Designing a minibinder against an alphaproteobacterial acyloxyacyl hydrolase

The target was an acyloxyacyl hydrolase from Alphaproteobacteria, possibly just one domain of the protein.

Target sequence: MPSAAVGQQQVGSPEPGGRPEIAVGVFEHGANFHPLGERLFFPRTPPGVLVEGAEEDGTVDIQLAGRTAPFQMLLKPRLAAKLQISTAGRTSFASVGAEWRQHVFHGRVYGQIGIGVTVIDGYRFTPDPFAPGLSRDEAWRRYDIYRRRTSFGSRVLFNPNASLGVRLDRRWAIELAWEHFSHRQIFSETNPGIDNVGLRIVRALGSRR

The site combined a helical stretch bearing aromatic and arginine side chains with several loops of mixed hydrophobic and acidic character. The binder had 71 residues.

Starting design: GKIIILTEEDERRIEEIAERNPDPHDFRYEVRDYLTERWPELKEKPSNQNPAMARLMKVADELYEKAKKRR

Backbone model:
């Protein structure tokens, strides 16, 4: 009985073949996770090195996500669709992509990496607050946008992403997620990007487990 | 692109601009002029297509608010 008993003690067993999932998440919008001068994930840049561009920081997003069961080819990805909605009238994101999951610690914990394509409702370019001939009121209005909003350079962005998950049971998991959005200067020279960090609650769908 | 470095002297100069320009609109134009004179490459794109300019102006606005608080 020892081998069978040990195997039966796993909580949140891996699901070869797996189940579709839905998730809801809360994300920090613009976590300032840029390579130069970022506050969250990188050490401070050396003195005198300046960060590029501005993020739309200081607000929170809600994410809704759905994932397929893993396909049995191409290293068993799940297809994912995500809608990330700004609660503060900043940029919202709609993404589709693929994710690859690897379990560790007897299936209790997993890592996940993914890549997607995203459309946004944000700005390709904000209105220029320094354009010639603006009235004072118009320059002020444009500057308010300029300081709070990002010029992404494109409304189509790539979405590399990563997350760590902890299984609570067969149906539920919690994920810490990082989602990056940029276009690698493919559609214009302007590409500040944005990084969103948050938590998801994930539910596996289906019966008969 | 080039990395632009704000020094303590640059920050003092921006704070001086803030002290002589109580109107934020006038401050922002004078700071833009200072930055583009200091780093002419900032003129190569319109400000709304230049992430470095956007970030520099955000830092300048923070210094403006610091100077305003001291008044």
């Amino acid at each position: 009985m020892p081998s069978a008993a040990v195997g039966q003690q796993q909580v949140g067993s891996p699901e070869p073949g797996g189940r579709p999932e839905i998730a809801v998440g809360v994300f920090e919008h613009g976590a300032n996770f840029h390579p130069l001068g970022e506050r969250l994930f990188f050490p401070r840049t050396p003195p005198g090195v300046l960060v590029e561009g501005a993020e739309e920081d200081g607000t929170v997003d809600i994410q809704l996500a759905g994932r397929t069961a893993p396909f049995q080819m191409l290293l068993k990805p799940r297809l994912a669709a995500k809608l990330q909605i700004s609660t503060a009238g900043r940029t919202s994101f709609a993404s589709v992509g693929a994710e690859w999951r690897q379990h560790v610690f007897h299936g209790r914990v997993y890592g996940q990496i993914g890549i997607g394509v995203t459309v946004i409702d944000g700005y390709r370019f904000t209105p220029d607050p320094f354009a010639p001939g603006l009235s004072r009121d118009e320059a002020w209005r444009r500057y308010d946008i300029y300081r709070r909003r990002t010029s992404f350079g494109s409304r189509v962005l790539f979405n590399p992403n990563a997350s760590l998950g902890v299984r609570l049971d067969r149906r539920w998991a919690i994920e810490l997620a990082w989602e990056h959005f940029s276009h690698r200067q493919i559609f214009s020279e302007t590409n500040p990007g944005i990084d969103n960090v948050g938590l998801r609650i994930v539910r596996a769908l289906g019966s008969r487990r | 692109g080039k990395i632009i470095i704000l020094t303590e002297e640059d920050e003092r100069r921006i704070e001086e601009i803030a002290e002589r320009n109580p109107d934020p609109h006038d401050f922002r134009y004078e700071v833009r002029d200072y930055l583009t004179e200091r780093w002419p490459e900032l003129k190569e794109k319109p400000s709304n297509q230049n992430p470095a300019m956007a970030r520099l102006m955000k830092v300048a606005d923070e210094l403006y608010e610091k100077a305003k608080k001291r008044r």

Everything said here about structures and binding came from computational prediction, not from experiments. Each variant was built from the working design, the best so far, and compared with it. Spelled-out residues belong to the binder, and three-letter names belong to the target unless marked otherwise.

1. The first variant changed arginine 28 to threonine and alanine 52 to glycine. The arginine lay against Tyr143, close to the similarly charged Arg147, while the alanine had no consistent partner. Predicted binding was essentially unchanged, and the starting design stayed. Threonine still reached Tyr143, and glycine grazed Val51 and Glu52. Removing the neighboring positive charge brought no net gain in this pairing, suggesting that the repulsion was a minor cost.

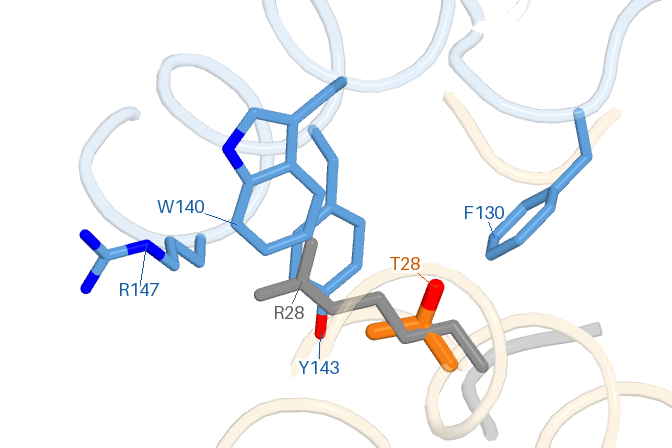
Arginine 28 to threonine near Tyr143 and Arg147, with the old side chain gray, the new one orange and target residues blue. Only one of the repeated predictions is pictured each time, with dashes for its possible hydrogen bonds; a bond that most other predictions lack is treated as absent in the text.

2. Arginine 55 to tryptophan was paired with methionine 57 to isoleucine. The arginine rested on Gly53, and the methionine sat among Phe130, Tyr143 and Tyr146. The calculation strongly disfavored the pair. Tryptophan added Leu50, but isoleucine no longer reached Phe130. The binder also lost its Asp26 salt bridge to Arg136 and its Tyr29 hydrogen bond to the Pro129 backbone. A bulky ring or a stiffer, branched side chain may have unsettled the fit.

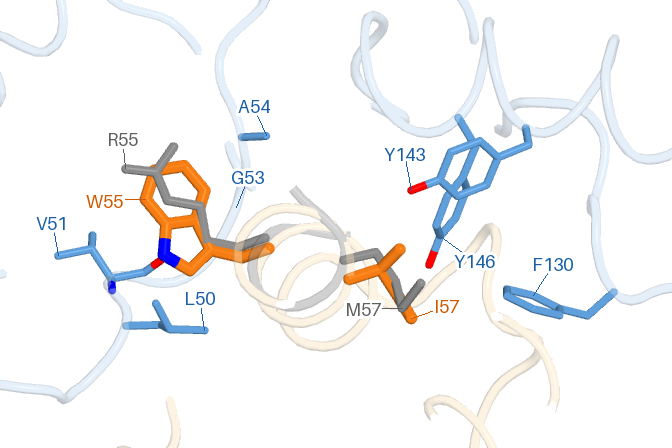
Arginine 55 to tryptophan and methionine 57 to isoleucine, with Leu50, Gly53, Phe130, Tyr143 and Tyr146.

3. Next came asparagine 48 to glutamate and alanine 54 to methionine. The asparagine lay along Thr126, Pro127 and Asp128, hydrogen bonding to the Thr126 backbone and, through its own backbone, to Ser151. The alanine touched Tyr146 and made a backbone hydrogen bond to it. Together the changes were predicted to weaken binding severely, leaving no reliable placement. Glutamate lacks the amide's hydrogen bond donor and would put a negative charge beside Asp128, while methionine might have been too large.

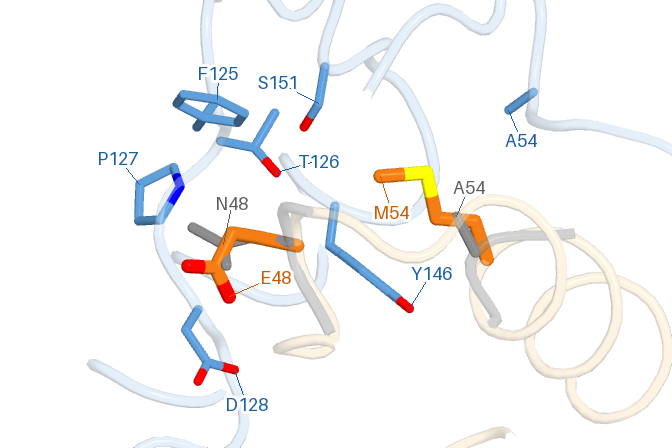
Asparagine 48 to glutamate and alanine 54 to methionine, with Thr126, Asp128, Tyr146 and Ser151.

4. This variant combined leucine 6 to threonine, arginine 28 to glutamate, lysine 45 to glutamate and methionine 57 to phenylalanine. The leucine and lysine only brushed Gly48 and Glu189, respectively, the arginine met Tyr143, and the methionine occupied its aromatic cluster. It underperformed badly in silico, and the binding mode became uncertain. Glutamate 28 might have suited Arg147, but glutamate 45 could have repelled Glu189, and a rigid ring at 57 could have crowded the cluster.

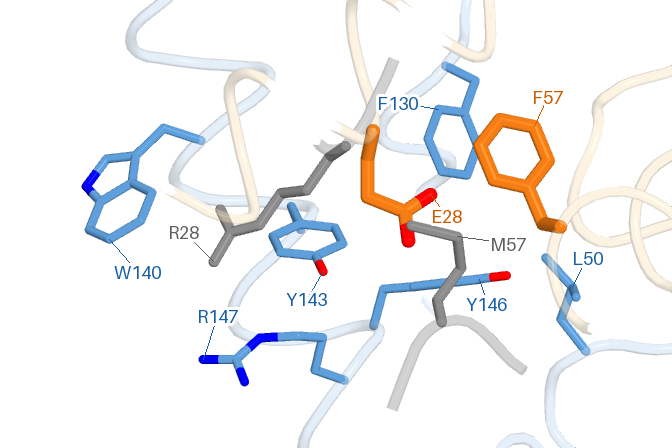
Arginine 28 to glutamate and methionine 57 to phenylalanine, with Phe130, Tyr143, Tyr146 and Arg147.

5. The changes here were arginine 28 to phenylalanine, tyrosine 29 to leucine, asparagine 50 to alanine and proline 51 to aspartate. The arginine contacted Tyr143, and the tyrosine lay on Phe130 while hydrogen bonding to the Pro129 backbone. The asparagine skimmed Tyr146, and the proline sat on Thr190 and Pro192. The set was predicted to diminish binding sharply, with no dependable pose. Losing the tyrosine ring or pressing a charge against Pro192 were plausible causes.

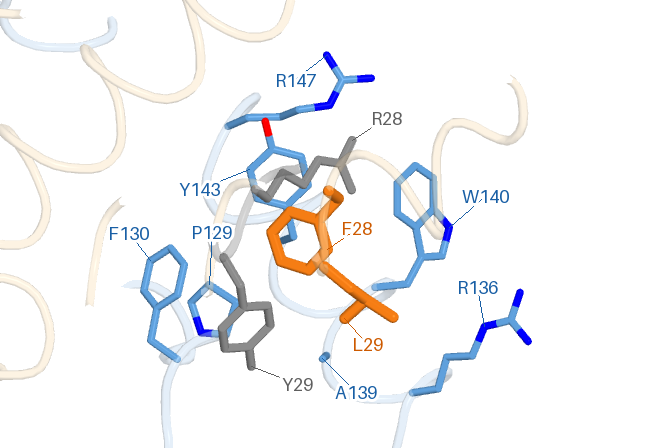
Arginine 28 to phenylalanine and tyrosine 29 to leucine, with Pro129, Phe130 and Tyr143.

6. Proline 24 to leucine accompanied arginine 28 to glutamine. The old residues leaned on Trp140 and Tyr143, respectively. This variant was heavily disfavored by the calculation. Both replacements kept those partners, and the binder's His25 and Pro51 even picked up Trp140 and Glu52, so the contacts did not explain the drop. Proline may have helped shape the start of its helix, although that change was never tested alone.

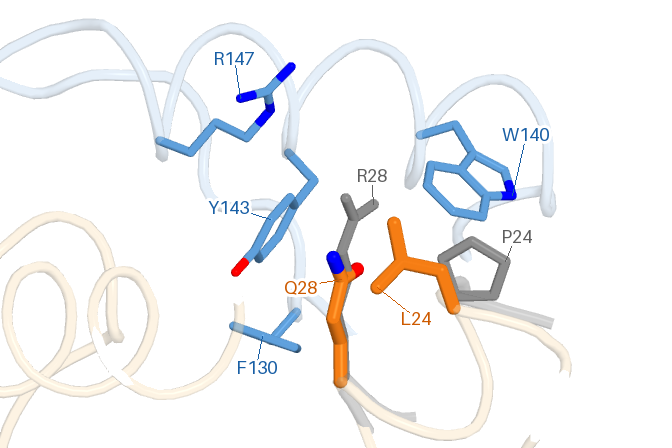
Proline 24 to leucine and arginine 28 to glutamine, with Trp140, Tyr143 and Arg147.

7. Isoleucine 5 to leucine, aspartate 26 to tyrosine, leucine 56 to proline and lysine 58 to alanine went in together. The isoleucine lightly touched Gly48 and Val49, and the leucine lay against Leu50. The aspartate formed a salt bridge with Arg136, and the lysine formed one with Asp57. The changes were predicted to weaken binding greatly, and no convincing complex emerged. Besides removing those charge pairs, they put proline inside a helix, where it probably disrupted backbone hydrogen bonding.

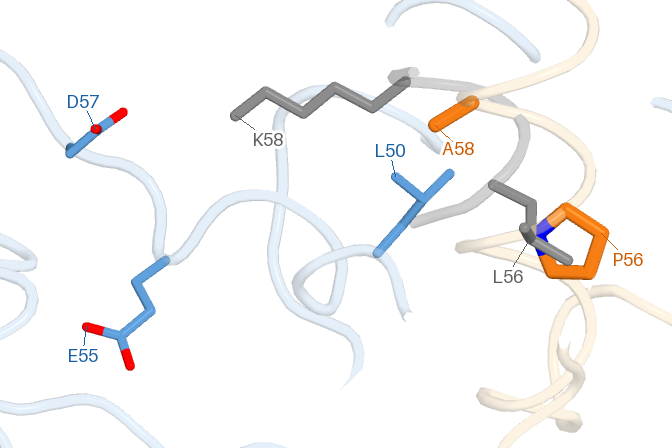
Leucine 56 to proline and lysine 58 to alanine, with Leu50, Glu55 and Asp57.

8. Leucine 6 to tyrosine was tried with lysine 45 to leucine. These loop residues had made only glancing contact with Gly48 and Glu189, respectively. The pair was predicted to strengthen binding, and it became the working design. Tyrosine settled against Phe42 and leucine against Glu189, so firmer packing by either loop may have helped. The pose also shifted. The binder's Arg55 gained a salt bridge to Glu38, and its Glu62 approached the like-charged Glu52, while its Asp26 lost the Arg136 bridge and its Ser47 stopped packing against Tyr146.

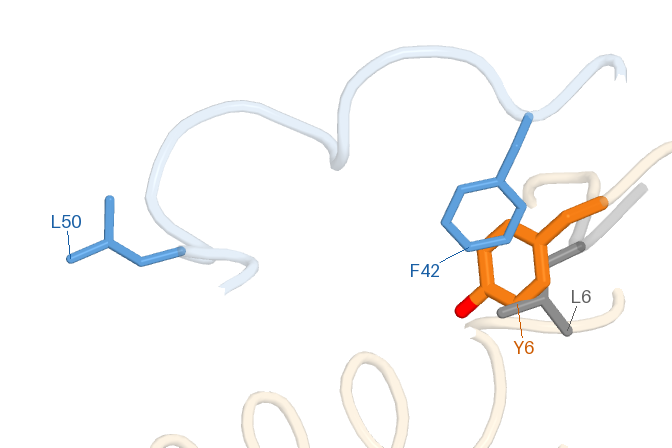
Leucine 6 to tyrosine, with Phe42 and Leu50.

9. This variant made the changes tyrosine 29 to lysine, serine 47 to methionine, asparagine 48 to glutamine and aspartate 61 to serine. The tyrosine and serine touched Phe130, and the serine's backbone bonded to Tyr146. The asparagine held Thr126 and Ser151, and the aspartate hydrogen bonded to Tyr143. It fell far short of the working design in silico, and its position on the target was unresolved. Longer side chains at 47 and 48 may have overfilled a closely fitted loop, though the lost ring or carboxylate could also have mattered.

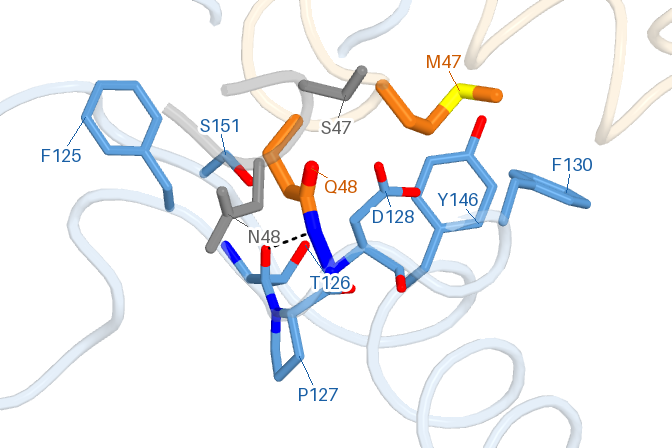
Serine 47 to methionine and asparagine 48 to glutamine, with Thr126, Phe130, Tyr146 and Ser151.

10. Isoleucine 5 to phenylalanine, histidine 25 to tyrosine, proline 51 to valine and methionine 53 to phenylalanine came next. The histidine lay on Arg136 and Trp140, and the proline on Thr190 and Pro192. The isoleucine just reached Phe41, and the methionine just reached Tyr146. The combination was predicted to boost binding and was carried forward. Phenylalanine 53 now met Phe130, tyrosine kept the histidine's partners, valine kept Pro192, and phenylalanine 5 found no lasting contact. Added aromatic packing plausibly outweighed the losses, which were the binder's Asn48 contact with Pro127, its Ala54 hydrogen bond to Tyr146 and its Met57 contact with Tyr146.

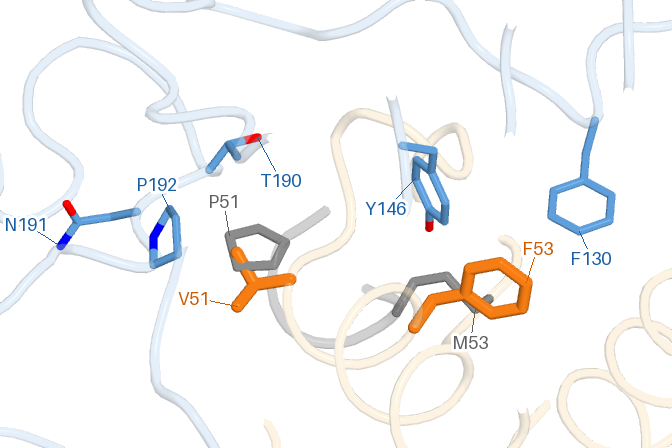
Proline 51 to valine and methionine 53 to phenylalanine, with Phe130, Tyr146, Thr190 and Pro192.

11. Arginine 28 to phenylalanine was combined with arginine 55 to asparagine. Arginine 28 still sat by Tyr143 and Arg147, while arginine 55 now stretched across Phe42, Val51 and Gly53 and paired with Glu55. The calculation disfavored this variant, so it was dropped. Yet phenylalanine nestled among Phe130, Ala139, Trp140 and Tyr143, and asparagine hydrogen bonded to the backbone of Glu52, Gly53 and Ala54. The binder's Asp26 also regained Arg136. These gains may not have made up for the reach and charge of arginine 55.

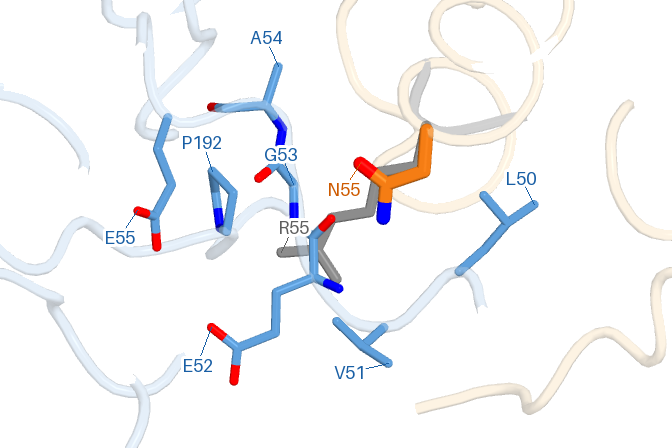
Arginine 55 to asparagine, with Glu52, Gly53, Ala54 and Glu55.

12. The changes were tyrosine 25 to phenylalanine, arginine 32 to alanine, phenylalanine 53 to aspartate and arginine 55 to glutamate. The tyrosine contacted Arg136 and Trp140, residues 32 and 53 both touched Phe130, and arginine 55 bridged to Glu55. They were predicted to diminish binding drastically, with no trustworthy docking. The likely problems were stripping packing from Phe130 and reversing a charge beside an acidic loop.

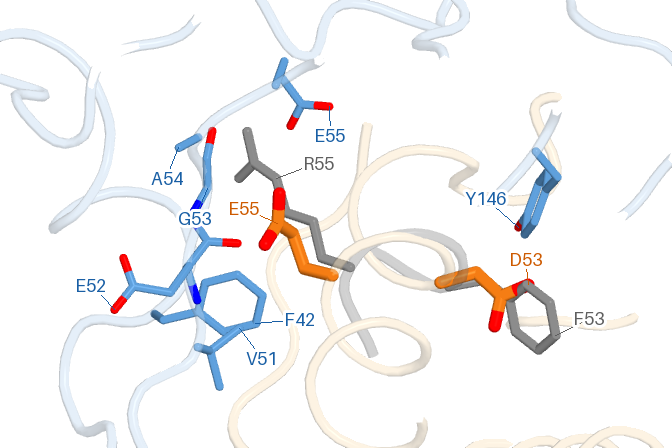
Phenylalanine 53 to aspartate and arginine 55 to glutamate, laid onto the working design's pose, with Glu52, Glu55 and Tyr146.

13. Isoleucine 4 to valine went with serine 47 to alanine. The isoleucine had no regular partner by now, while the serine touched Phe130 and bonded to Tyr146 through its backbone. The variant performed about equally in silico, and the working design was retained. Valine skimmed Val49, Leu50 and Val51. Alanine kept the serine's interactions and also packed against Tyr146, suggesting that the hydroxyl was dispensable.

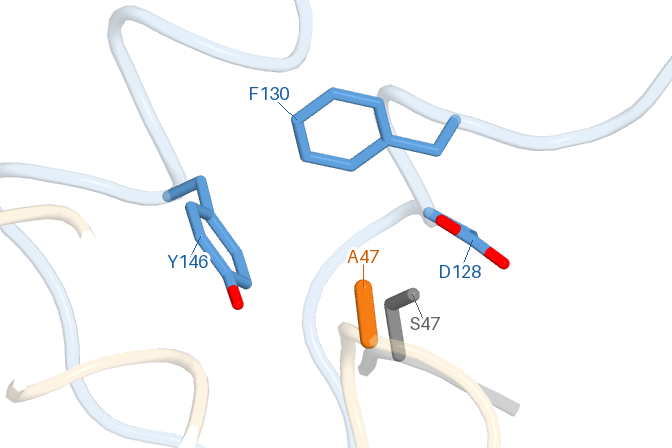
Serine 47 to alanine, with Asp128, Phe130 and Tyr146.

14. Threonine 7 to serine was paired with arginine 32 to valine. The threonine made no persistent contact, and the arginine lay against Phe130. The pair underperformed by a wide margin in silico. Serine remained unengaged and valine still touched Phe130, so the contacts offered little explanation. Valine may have covered the ring less well than a long cationic side chain, or suited the helix poorly, but an indirect effect of serine remained possible.

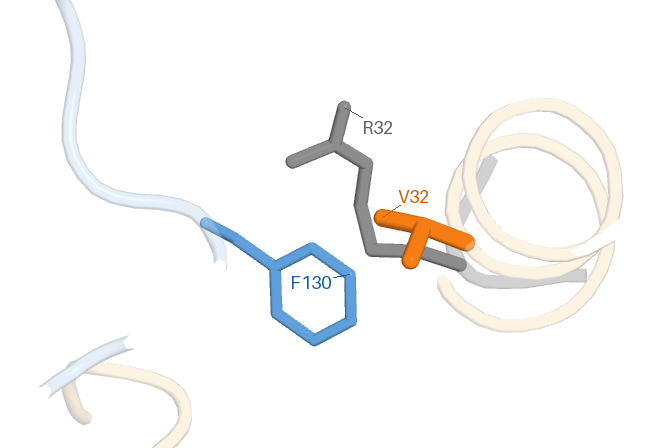
Arginine 32 to valine, with Phe130.

15. This variant combined threonine 7 to valine, tyrosine 25 to histidine, phenylalanine 53 to leucine and methionine 57 to asparagine. The threonine had no steady partner, the tyrosine touched Arg136 and Trp140, the phenylalanine Phe130, and the methionine Tyr143. It was strongly disfavored by the calculation and could not be placed with confidence. Histidine had been compatible with docking earlier, so reduced hydrophobic packing at 53 or 57 seemed the likelier cause.

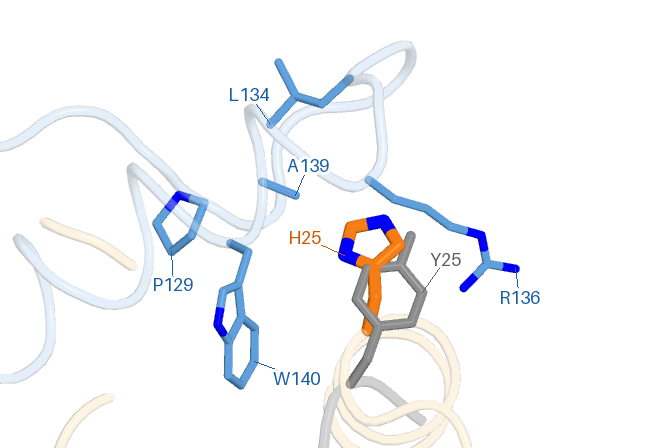
Tyrosine 25 to histidine, with Arg136, Ala139 and Trp140.

16. Tyrosine 6 to methionine, aspartate 23 to glycine, leucine 45 to asparagine and phenylalanine 53 to valine were made together. The tyrosine now rested on Val49, the aspartate paired with Arg136, the leucine touched Glu189, and the phenylalanine met Phe130. The set was predicted to weaken binding markedly, and no clear pose remained. Giving up a salt bridge and packing at separate patches probably added up, though no single change could be blamed.

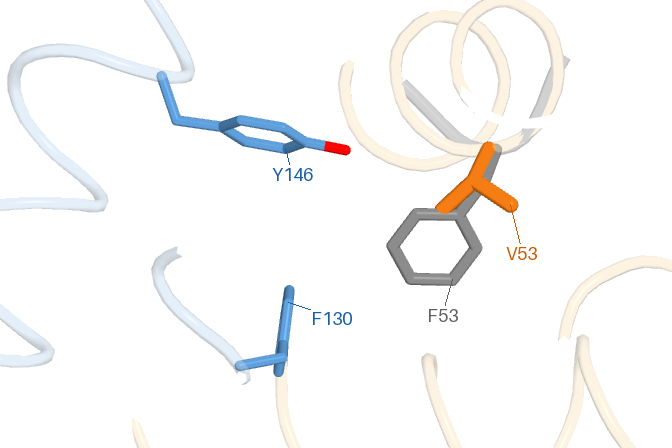
Phenylalanine 53 to valine, laid onto the working design's pose, with Phe130 and Tyr146.

The best design overall was variant 10, which included the changes from variant 8. It outperformed the starting design in silico and had a confidently predicted interface.

Final design: GKIIFYTEEDERRIEEIAERNPDPYDFRYEVRDYLTERWPELKELPSNQNVAFARLMKVADELYEKAKKRR

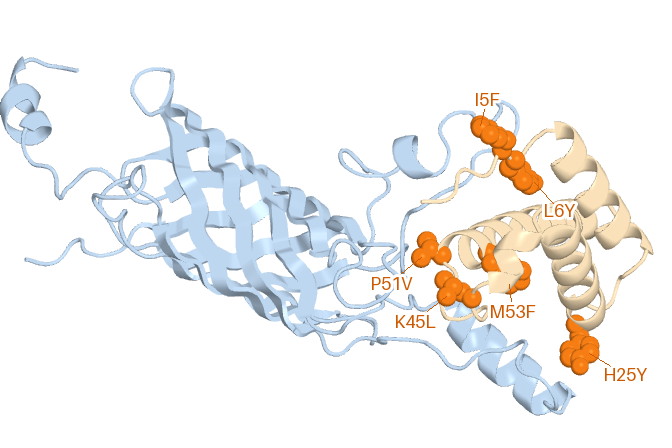
The final complex, with the target pale blue, the binder pale orange and side chains that differ from the start as orange spheres.

Since changes always came in groups, advice on single positions is inference. The predictions favored covering the target's aromatic residues. The binder's Tyr29, Arg32 and Phe53 surrounded Phe130, its Pro24 and Tyr25 met Trp140, and its flexible Met57 and hydrogen-bonding Asp61 met Tyr143. Small residues at binder positions 47 and 54 suited the space by Tyr146, and the binder's Asn48 and Gln49 hydrogen bonded to Thr126, Ser151 and Thr190.

Around that center, the predictions favored complementary charges, with the binder's Asp23 facing Arg136 and its Arg55 and Lys58 facing Glu55 and Asp57. They also favored an aromatic ring at binder position 6 and nonpolar side chains at 45 and 51. They disfavored variants that put acids at 45, 48, 51, 53 or 55, enlarged 47 or 54, shortened 32 or 53, replaced methionine 57, or put proline inside a helix. Extra contacts alone did not ensure stronger predicted binding.